# Fitting an antibody to a DUF4440 protein, from its helical face to its tail

A tyrosine on one helix of this DUF4440 domain-containing protein from Bacillaceae touches two aromatic side chains of our starting antibody Fv, each from a different loop. Nearby lie strands rich in charged residues and a basic C-terminal tail. The structures here are all modeled, so every effect on binding is a prediction rather than a measurement.

Target: MKRLSIFIMLLLVLTACGSSDPEELTLLEGEQADEVADYLRSYKENMIESVNTGDFNNLEPYLITNNSFYHSLRRYTSDLHGEGTTKQLNQFDVNAVYEDEIGEIHADVDEMVTLYERGEESEIFRELRFELVRGGDDSLRIVTIKERK

Starting antibody: VH: QVQLVQSGAEVKKPGASVKVSCRASGYWFDIFRYSWVRQAPGQGLEWMGWITPVNGDTDYSQKLQGRVTMTTDTSTNTVYMELRTLQSDDTAVYYCARDQGLLEFAHSKDGKYVWGQGTTVTVSS VL: DVVMTQSPLSLPVTLGQPASISCRSSQSLVRKNGDSDLNWFQQGPGQSPRRLIYKASNRDSGVPDRFSGSGSGTDFTLKISRVEAEDVGVYYCMQDLTRTYTFGGGTKVEIK

In silico complex, binder last:
């Protein structure tokens, strides 16, 4: 009875097609927030290395294979490398990490990147929200990135 | 060569809906933000909303919230804007415009907006 | 919503003379990194708009250097150092600091 009731409650939570918005988010602190922040910094280092070297393999563990973000990132990393574009990470500040009602992770990041294209450089600053999920083994995967502005 | 080609002129009655298409060519479709901007006769530019196909992110002007829906079809590199419950003051030229791409995909040299040719929508009673 | 106010509404100018267009926002447009998220667009008669200036003072590729943008925070200016016949049209400022963009009301530049 108790196990069935818990399973039904969990199943109902997992099948809810709710939207995530700031009013429904719970701030994470401590080790959970630090784990997500470290994970995202590692992702960004590997994304920049993928652009600079043309090797996408080290980036794949951070992504959900075959979603729209995955395909776009793979294509553009290859295109940027083929054009001779390189990137340098100047700033990657994880300001807050949240969990929504269905257990998905949202992280607010301020990021500055220097882009080197055809002998020119430009600095790009963005205010981002990373959207992540946990797999059955508690591993994190990036679903997508959105702009907060 | 980047181009945005919009669907043709439309004449509608009050209370109807209109769906305008904007087809992108020349560059990757899905990584850019696409805005819709309208201009009533003799008036200024009015931003309506935007959509980013790669992640489905959208936002709409407060004035049009609830009447406008923007969608995409990546198989045809097309952005759509649907405006419902039309009134005579919705008569305007409707433009689509491409903004810069997401940070991961941004090319600083492609920082210009690219604009469609405009679609005239006339709402007459 | 951020309200953008332009002045003047109409600006008749003599060819070869300078022109100056003002834009004021109802709130600061300064982003955390210090950029001001203010754009200037130009629309010639019967044409689609084009962007001239982004982040208050940066010219887009291919924009003549007679166009310059200045200002920060809430007060911004577009200057044309020497007006040419091709500069006729309506000029709009636009903020993109917030997710919901807003345009100014426009300034019509015409040759006397």
């Amino acid at each position: 009875m108790k196990r069935l009731s818990i399973f039904i409650m969990l199943l109902l939570v997992l099948t809810a097609c709710g939207s995530s918005d700031p009013e429904e988010l719970t701030l994470l602190e401590g080790e959970q927030a630090d784990e997500v922040a470290d994970y995202l910094r590692s992702y960004k280092e590997n994304m920049i290395e993928s652009v600079n070297t043309g090797d996408f393999n080290n980036l794949e563990p951070y992504l959900i294979t075959n979603n729209s973000f995955y395909h776009s990132l793979r294509r553009y990393t290859s295109d940027l490398h083929g054009e001779g574009t390189t990137k340098q990470l100047n700033q990657f500040d994880v300001n807050a990490v949240y969990e929504d009602e269905i257990g998905e992770i949202h992280a607010d990041v301020d990021e500055m990147v220097t882009l080197y294209e055809r002998g020119e450089e430009s600095e790009i600053f963005r205010e981002l929200r990373f959207e992540l999920v946990r797999g059955g083994d508690d591993s994190l995967r990036i679903v997508t990135i959105k702009e907060r502005k | 060569q980047v181009q945005l080609v919009q669907s043709g002129a439309e004449v509608k009655k009050p209370g109807a809906s209109v769906k305008v298409s904007c087809r992108a060519s020349g560059y990757w479709f899905d990584i850019f933000r696409y805005s819709w901007v309208r201009q009533a006769p003799g008036q200024g530019l009015e931003w309506m909303g935007w959509i980013t196909p790669v992640n489905g992110d959208t936002d709409y002007s407060q004035k049009l919230q609830g009447r406008v829906t923007m969608t995409t079809d990546t198989s045809t590199n097309t952005v759509y804007m649907e405006l419902r419950t039309l009134q005579s003051d919705d008569t305007a030229v409707y433009y689509c415009a491409r903004d810069q791409g997401l940070l991961e995909f941004a090319h600083s040299k492609d920082g210009k907006y690219v604009w469609g040719q405009g679609t005239t929508v006339t709402v007459s009673s | 919503d951020v309200v953008m106010t332009q002045s003047p509404l109409s600006l008749p100018v003599t060819l070869g003379q300078p022109a100056s267009i003002s834009c004021r926002s109802s709130q600061s447009l300064v982003r955390k990194n210090g950029d001001s998220d203010l754009n200037w667009f130009q629309q010639g008669p019967g044409q689609s708009p084009r962007r001239l200036i982004y982040k208050a003072s940066n010219r887009d590729s291919g924009v003549p250097d007679r166009f310059s943008g200045s200002g920060s925070g809430t007060d911004f200016t577009l200057k044309i150092s020497r007006v040419e016949a091709e500069d006729v049209g309506v000029y709009y400022c636009m903020q993109d600091l917030t997710r919901t963009y807003t345009f100014g009301g426009g300034t019509k530049v015409e040759i006397k």

Numbering is sequential along each chain. Antibody residues carry VH or VL, and unprefixed residues, like that tyrosine, Y76, are the target's. Each mutant is built on and compared with the reference, the best design so far.

## The helical face and the light-chain loops

Does VH L103->F + VL L97->Y strengthen or weaken the predicted complex? It strengthens it, and becomes the reference. In CDR-H3, VH L103 only grazes R126, L128 and E147, whereas the phenylalanine settles against F69, S72, L73 and Y76, a largely hydrophobic patch suited to a ring. In CDR-L3, VL Y97 turns a faint contact with K149 into a hydrogen bond. Its neighborhood aside, the heavy chain also gains a salt bridge from VH E104 to K87. Either substitution could be responsible.

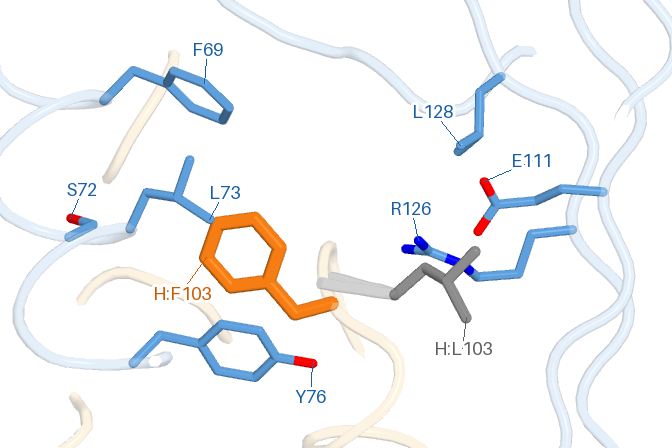
VH L103->F near F69, S72, L73, Y76 and R126, with the old side chain gray, the new one orange and target residues blue. The close-ups each come from a single predicted structure, whose polar contacts are dashed; a bond that most other predictions lack is treated as absent in the text.

Does VH W28->K + VL N33->M tighten the antibody's modeled hold? No, it stays about the same, and the reference stands. In CDR-H1, VH K28 trades the tryptophan's packing on R75, Y76 and D79 for a salt bridge to E83, perhaps an even exchange. In CDR-L1, VL M33 touches M112 and F125 just as the asparagine does.

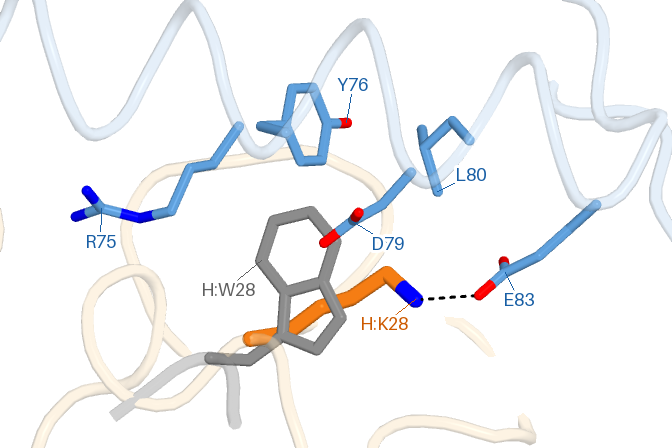
VH W28->K beside R75, Y76, D79 and E83.

Would VH T58->H + VL N33->R be expected to raise or lower binding? Raise it, most likely, and both substitutions enter the reference. VH position 58, in CDR-H2, has no lasting target contact either way. VL R33 keeps F125 but loses M112, while VH W28 gains a hydrogen bond to D79. Arginine may suit the acidic strands around F125, but the contacts offer no clear explanation.

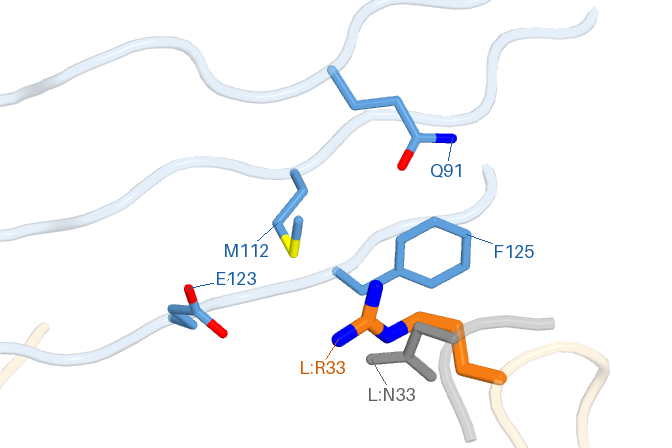
VL N33->R with M112, E123 and F125.

## CDR-H3 and the strands

In which direction does VH R33->K + VH A106->N push predicted binding? Downward. In CDR-H1, VH K33 preserves the salt bridge to E147 but loses arginine's hydrogen bond to the K149 backbone, plausibly because lysine cannot span both partners. VH N106 swaps alanine's contact with E117 for a hydrogen bond to S122.

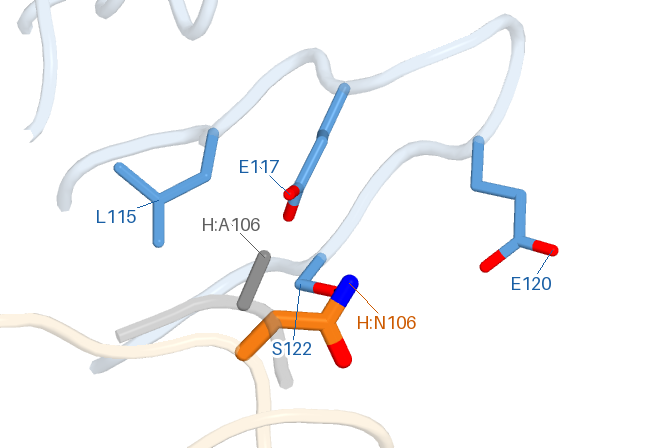
VH A106->N near E117, E120 and S122.

Does VH L102->F + VL R31->Y strengthen or weaken the modeled complex? It weakens it. VH F102 adds packing on I145 to that on E147, but loses the backbone hydrogen bond to R126. VL Y31 rests against F125 and replaces arginine's salt bridge to E127 with a neutral hydrogen bond. The extra aromatic contact may not repay those polar losses.

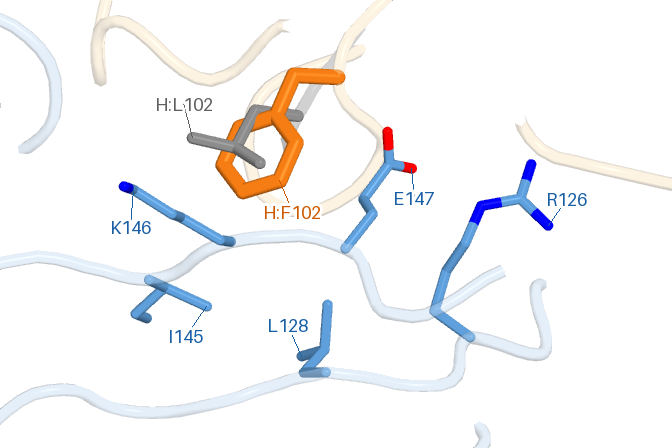
VH L102->F among R126, I145 and E147.

Does VH E104->V + VL Y97->H improve the predicted grip? No, it gets much weaker, and the antibody shifts on the target. VH E104 forms salt bridges with K44, K87 and R126 and hydrogen-bonds to Y76. Valine merely touches I145, leaving that basic cluster without its partner, a likely cause. At VL position 97, both tyrosine in the current reference and histidine only brush K149.

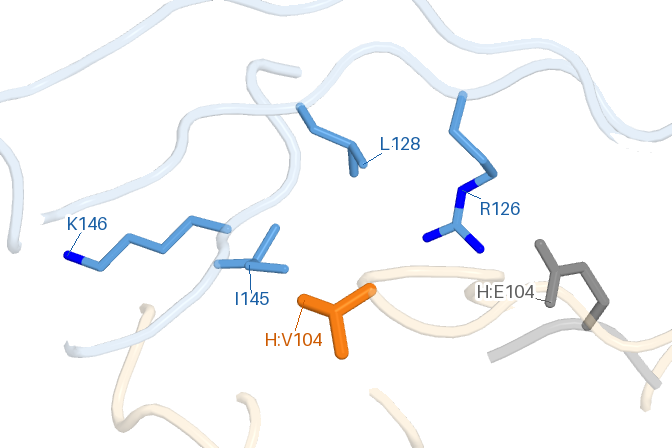
VH E104->V near R126 and I145, with the old antibody overlaid on the new pose.

## CDR-H2, CDR-L3 and the C-terminal end

Would VH D57->E + VL Y97->L be expected to raise or lower binding? Lower it, and by a lot. Either acid at VH position 57 lies against K146, and either residue at VL position 97 scarcely reaches K149. Both VH R33 and VL R31 lose their contact with K149, hinting at a loosened tail, but the size of the drop is unexplained.

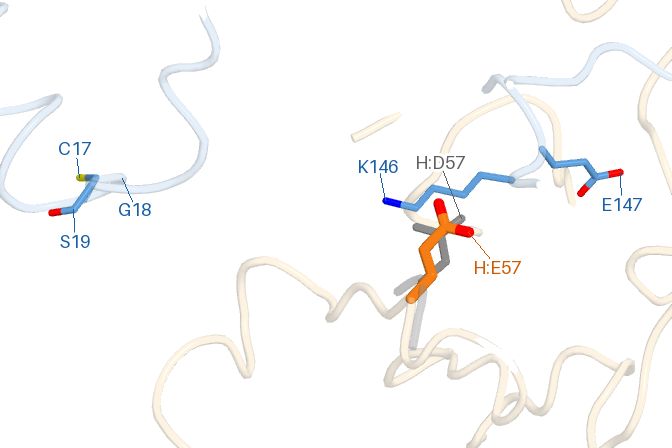
VH D57->E beside K146 and E147.

Which way does VH D57->Y + VL D96->N move modeled binding? Downward. VH Y57 stays against K146 and adds a hydrogen bond to E131, while VL N96 turns a faint contact with K149 into a backbone hydrogen bond. However, VL R99 loses its bond to the E147 backbone, and removing acids beside these lysines may cost electrostatic attraction.

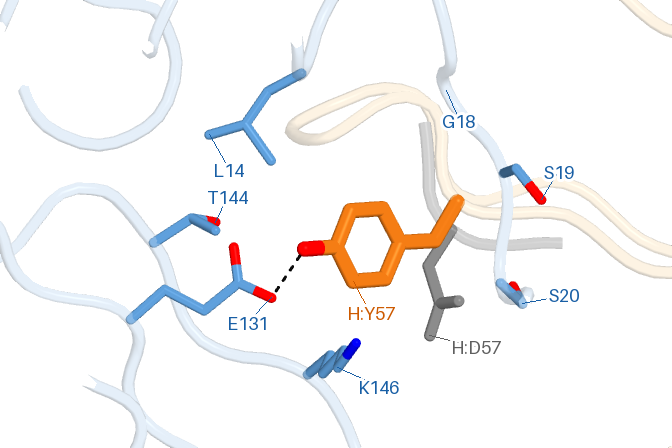
VH D57->Y with E131, T144 and K146.

Does VH H58->T + VL R99->K strengthen or weaken the predicted complex? It weakens it. VL K99 keeps the positive charge and lies along R148 and K149, but lacks arginine's hydrogen bond to the E147 backbone, so charge alone may not suffice. The restored VH T58 stays clear of the target, though an indirect effect is possible.

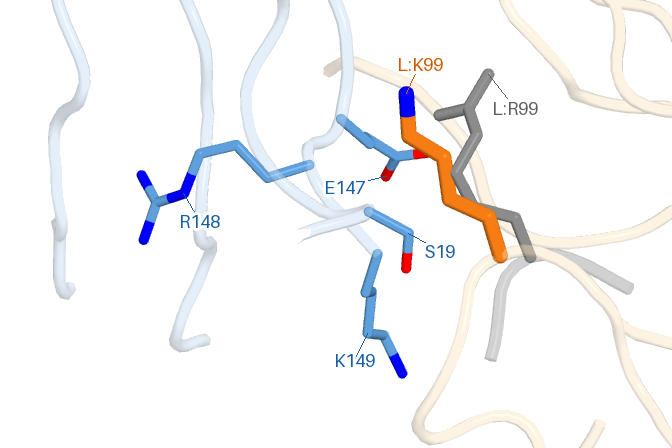
VL R99->K next to E147, R148 and K149.

## The center of the site and its edges

Does VH E104->F + VL R99->S give a firmer modeled hold? No, it is far weaker, and the pose changes. VH F104 finds F69 and I145, but a ring cannot replace glutamate's salt bridges to K44, K87 and R126. The short VL S99 loses the bond to E147 and hardly reaches K149. Both losses could contribute.

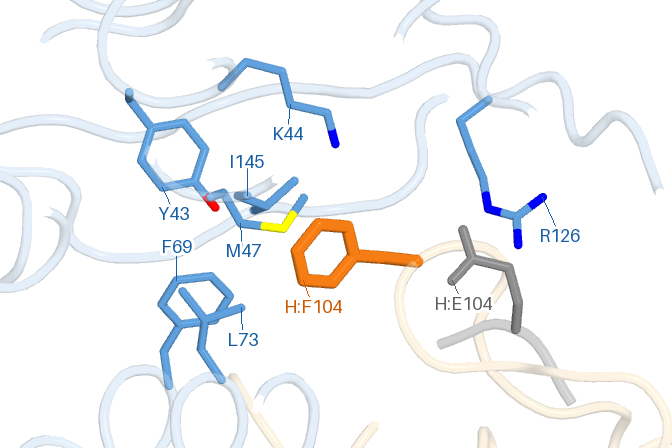
VH E104->F near K44, F69, R126 and I145, with the old antibody overlaid on the new pose.

Would VH G101->P + VH F103->E + VH F105->Y be expected to raise or lower binding? Lower it sharply, with the antibody repositioned. VH E103 leaves the hydrophobic helical patch for I124 and R126, probably because a charge is costly to bury there. VH P101 loses glycine's faint contact with E147 and may constrain the loop. VH Y105 keeps Y76 but loses L80.

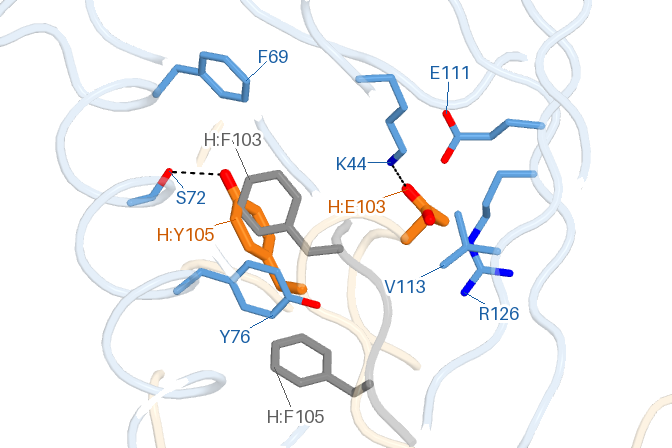
VH F103->E + VH F105->Y with F69, S72, Y76 and R126.

In which direction does VH W28->Y + VL R99->E push predicted binding? Steeply downward. VH Y28 gives up R75 but adds Y76 and hydrogen-bonds to E83 and the D79 backbone. VL E99 still touches K149, yet a carboxylate cannot donate arginine's hydrogen bond to the E147 backbone. That loss, shared by every replacement of VL R99, may outweigh the new contacts.

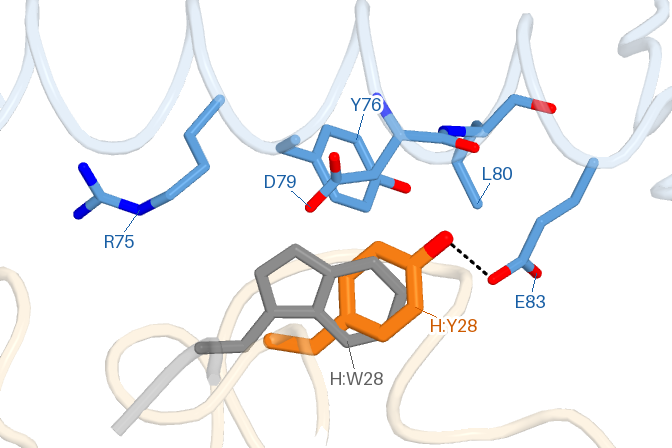
VH W28->Y alongside Y76, D79, L80 and E83.

Does VH I31->M + VH F103->R strengthen or weaken the modeled complex? It weakens it greatly and alters the pose. VH M31 reaches Y76, where isoleucine only skims S72. Like glutamate before it, VH R103 abandons the helices for I124 and R126, suggesting that the patch suits neither charge. The salt bridge from VH R33 to E147 also disappears.

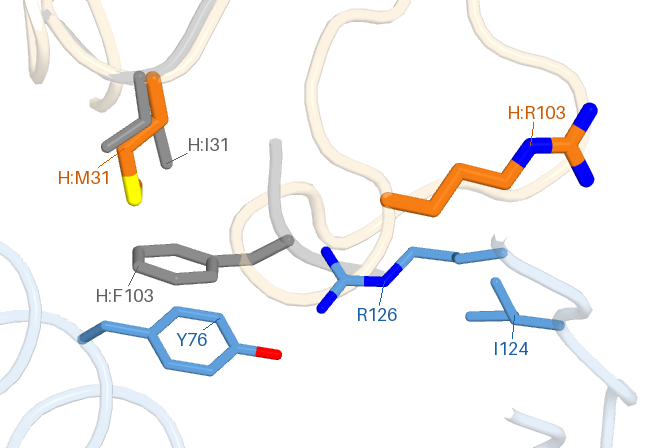
VH I31->M + VH F103->R near Y76, I124 and R126, with the old antibody overlaid on the new pose.

Does VH D30->P + VH F103->L strengthen the predicted hold? No, it becomes much weaker, and the antibody moves. VH P30 loses aspartate's hydrogen bond to S72. VH L103 leaves the helices for K146 and E147, making backbone bonds to R126 and E147. Leucine also misses the patch in the starting design, so filling it may take a ring as well as hydrophobicity.

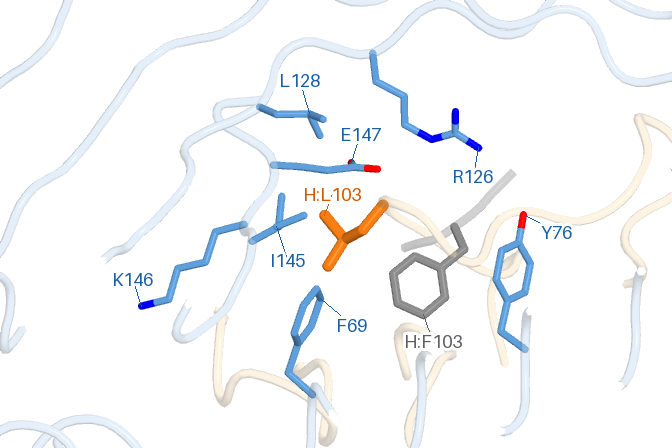
VH F103->L with F69, Y76, R126, K146 and E147.

Would VH W28->P + VH G101->S + VH F105->L be expected to raise or lower binding? Raise it, most likely, making this the reference. VH P28 gives up the tryptophan's contacts except for a trace of D79. VH S101, like glycine, only grazes E147, and VH L105 keeps Y76 but releases L80. Meanwhile VH V54 gains packing on S72, and VH E104 on K87. Smaller edge residues may let the center seat better, though the contacts do not settle it.

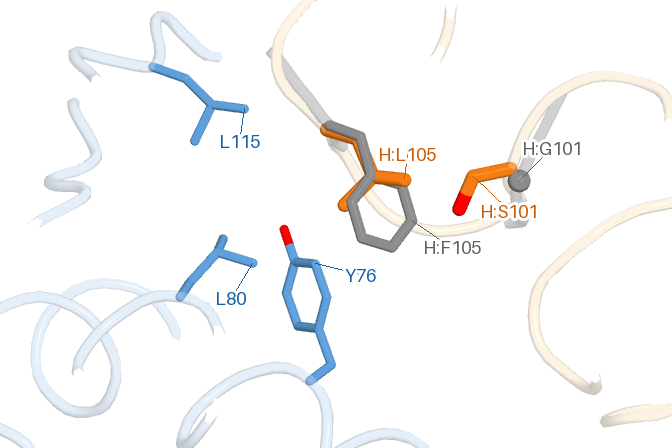
VH G101->S + VH F105->L near Y76, L80 and L115.

## What this target wants

The best design carries VH W28->P + T58->H + G101->S + L103->F + F105->L and VL N33->R + L97->Y. Its interface is modeled with confidence, and it is predicted to bind far better than the starting antibody.

Final antibody: VH: QVQLVQSGAEVKKPGASVKVSCRASGYPFDIFRYSWVRQAPGQGLEWMGWITPVNGDHDYSQKLQGRVTMTTDTSTNTVYMELRTLQSDDTAVYYCARDQSLFELAHSKDGKYVWGQGTTVTVSS VL: DVVMTQSPLSLPVTLGQPASISCRSSQSLVRKRGDSDLNWFQQGPGQSPRRLIYKASNRDSGVPDRFSGSGSGTDFTLKISRVEAEDVGVYYCMQDYTRTYTFGGGTKVEIK

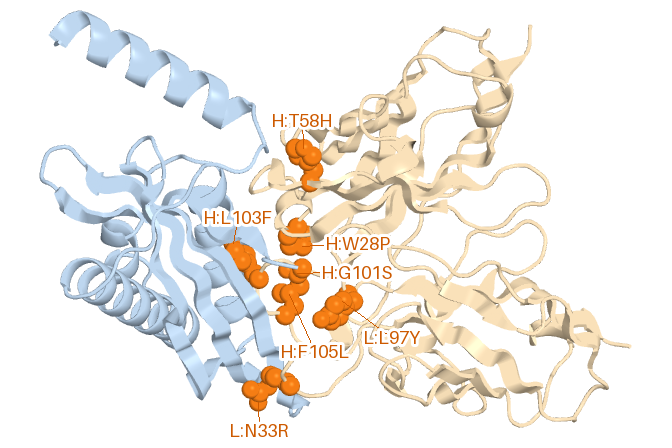
The final complex, with the target pale blue, the antibody pale orange and side chains that differ from the start as orange spheres.

Because substitutions always come in groups, single-position lessons are inferences. The predictions favor two neighboring anchors in CDR-H3: an aromatic ring at VH F103 against F69, S72, L73 and Y76, and an acid at VH E104 among K44, K87 and R126. Around them, they favor VH R33 and VL R99 for hydrogen bonds to the C-terminal backbone, VL R31 opposite E127, and VH D57 beside K146. VL Y97 appears worth keeping despite its light contact, while VH positions 28 and 105 need no aromatic ring.

The models argue against a charge or leucine at VH position 103, a hydrophobic residue at VH position 104, and trading those arginines away, even for lysine. New contacts at the edge are not predicted to make up for losing these central interactions.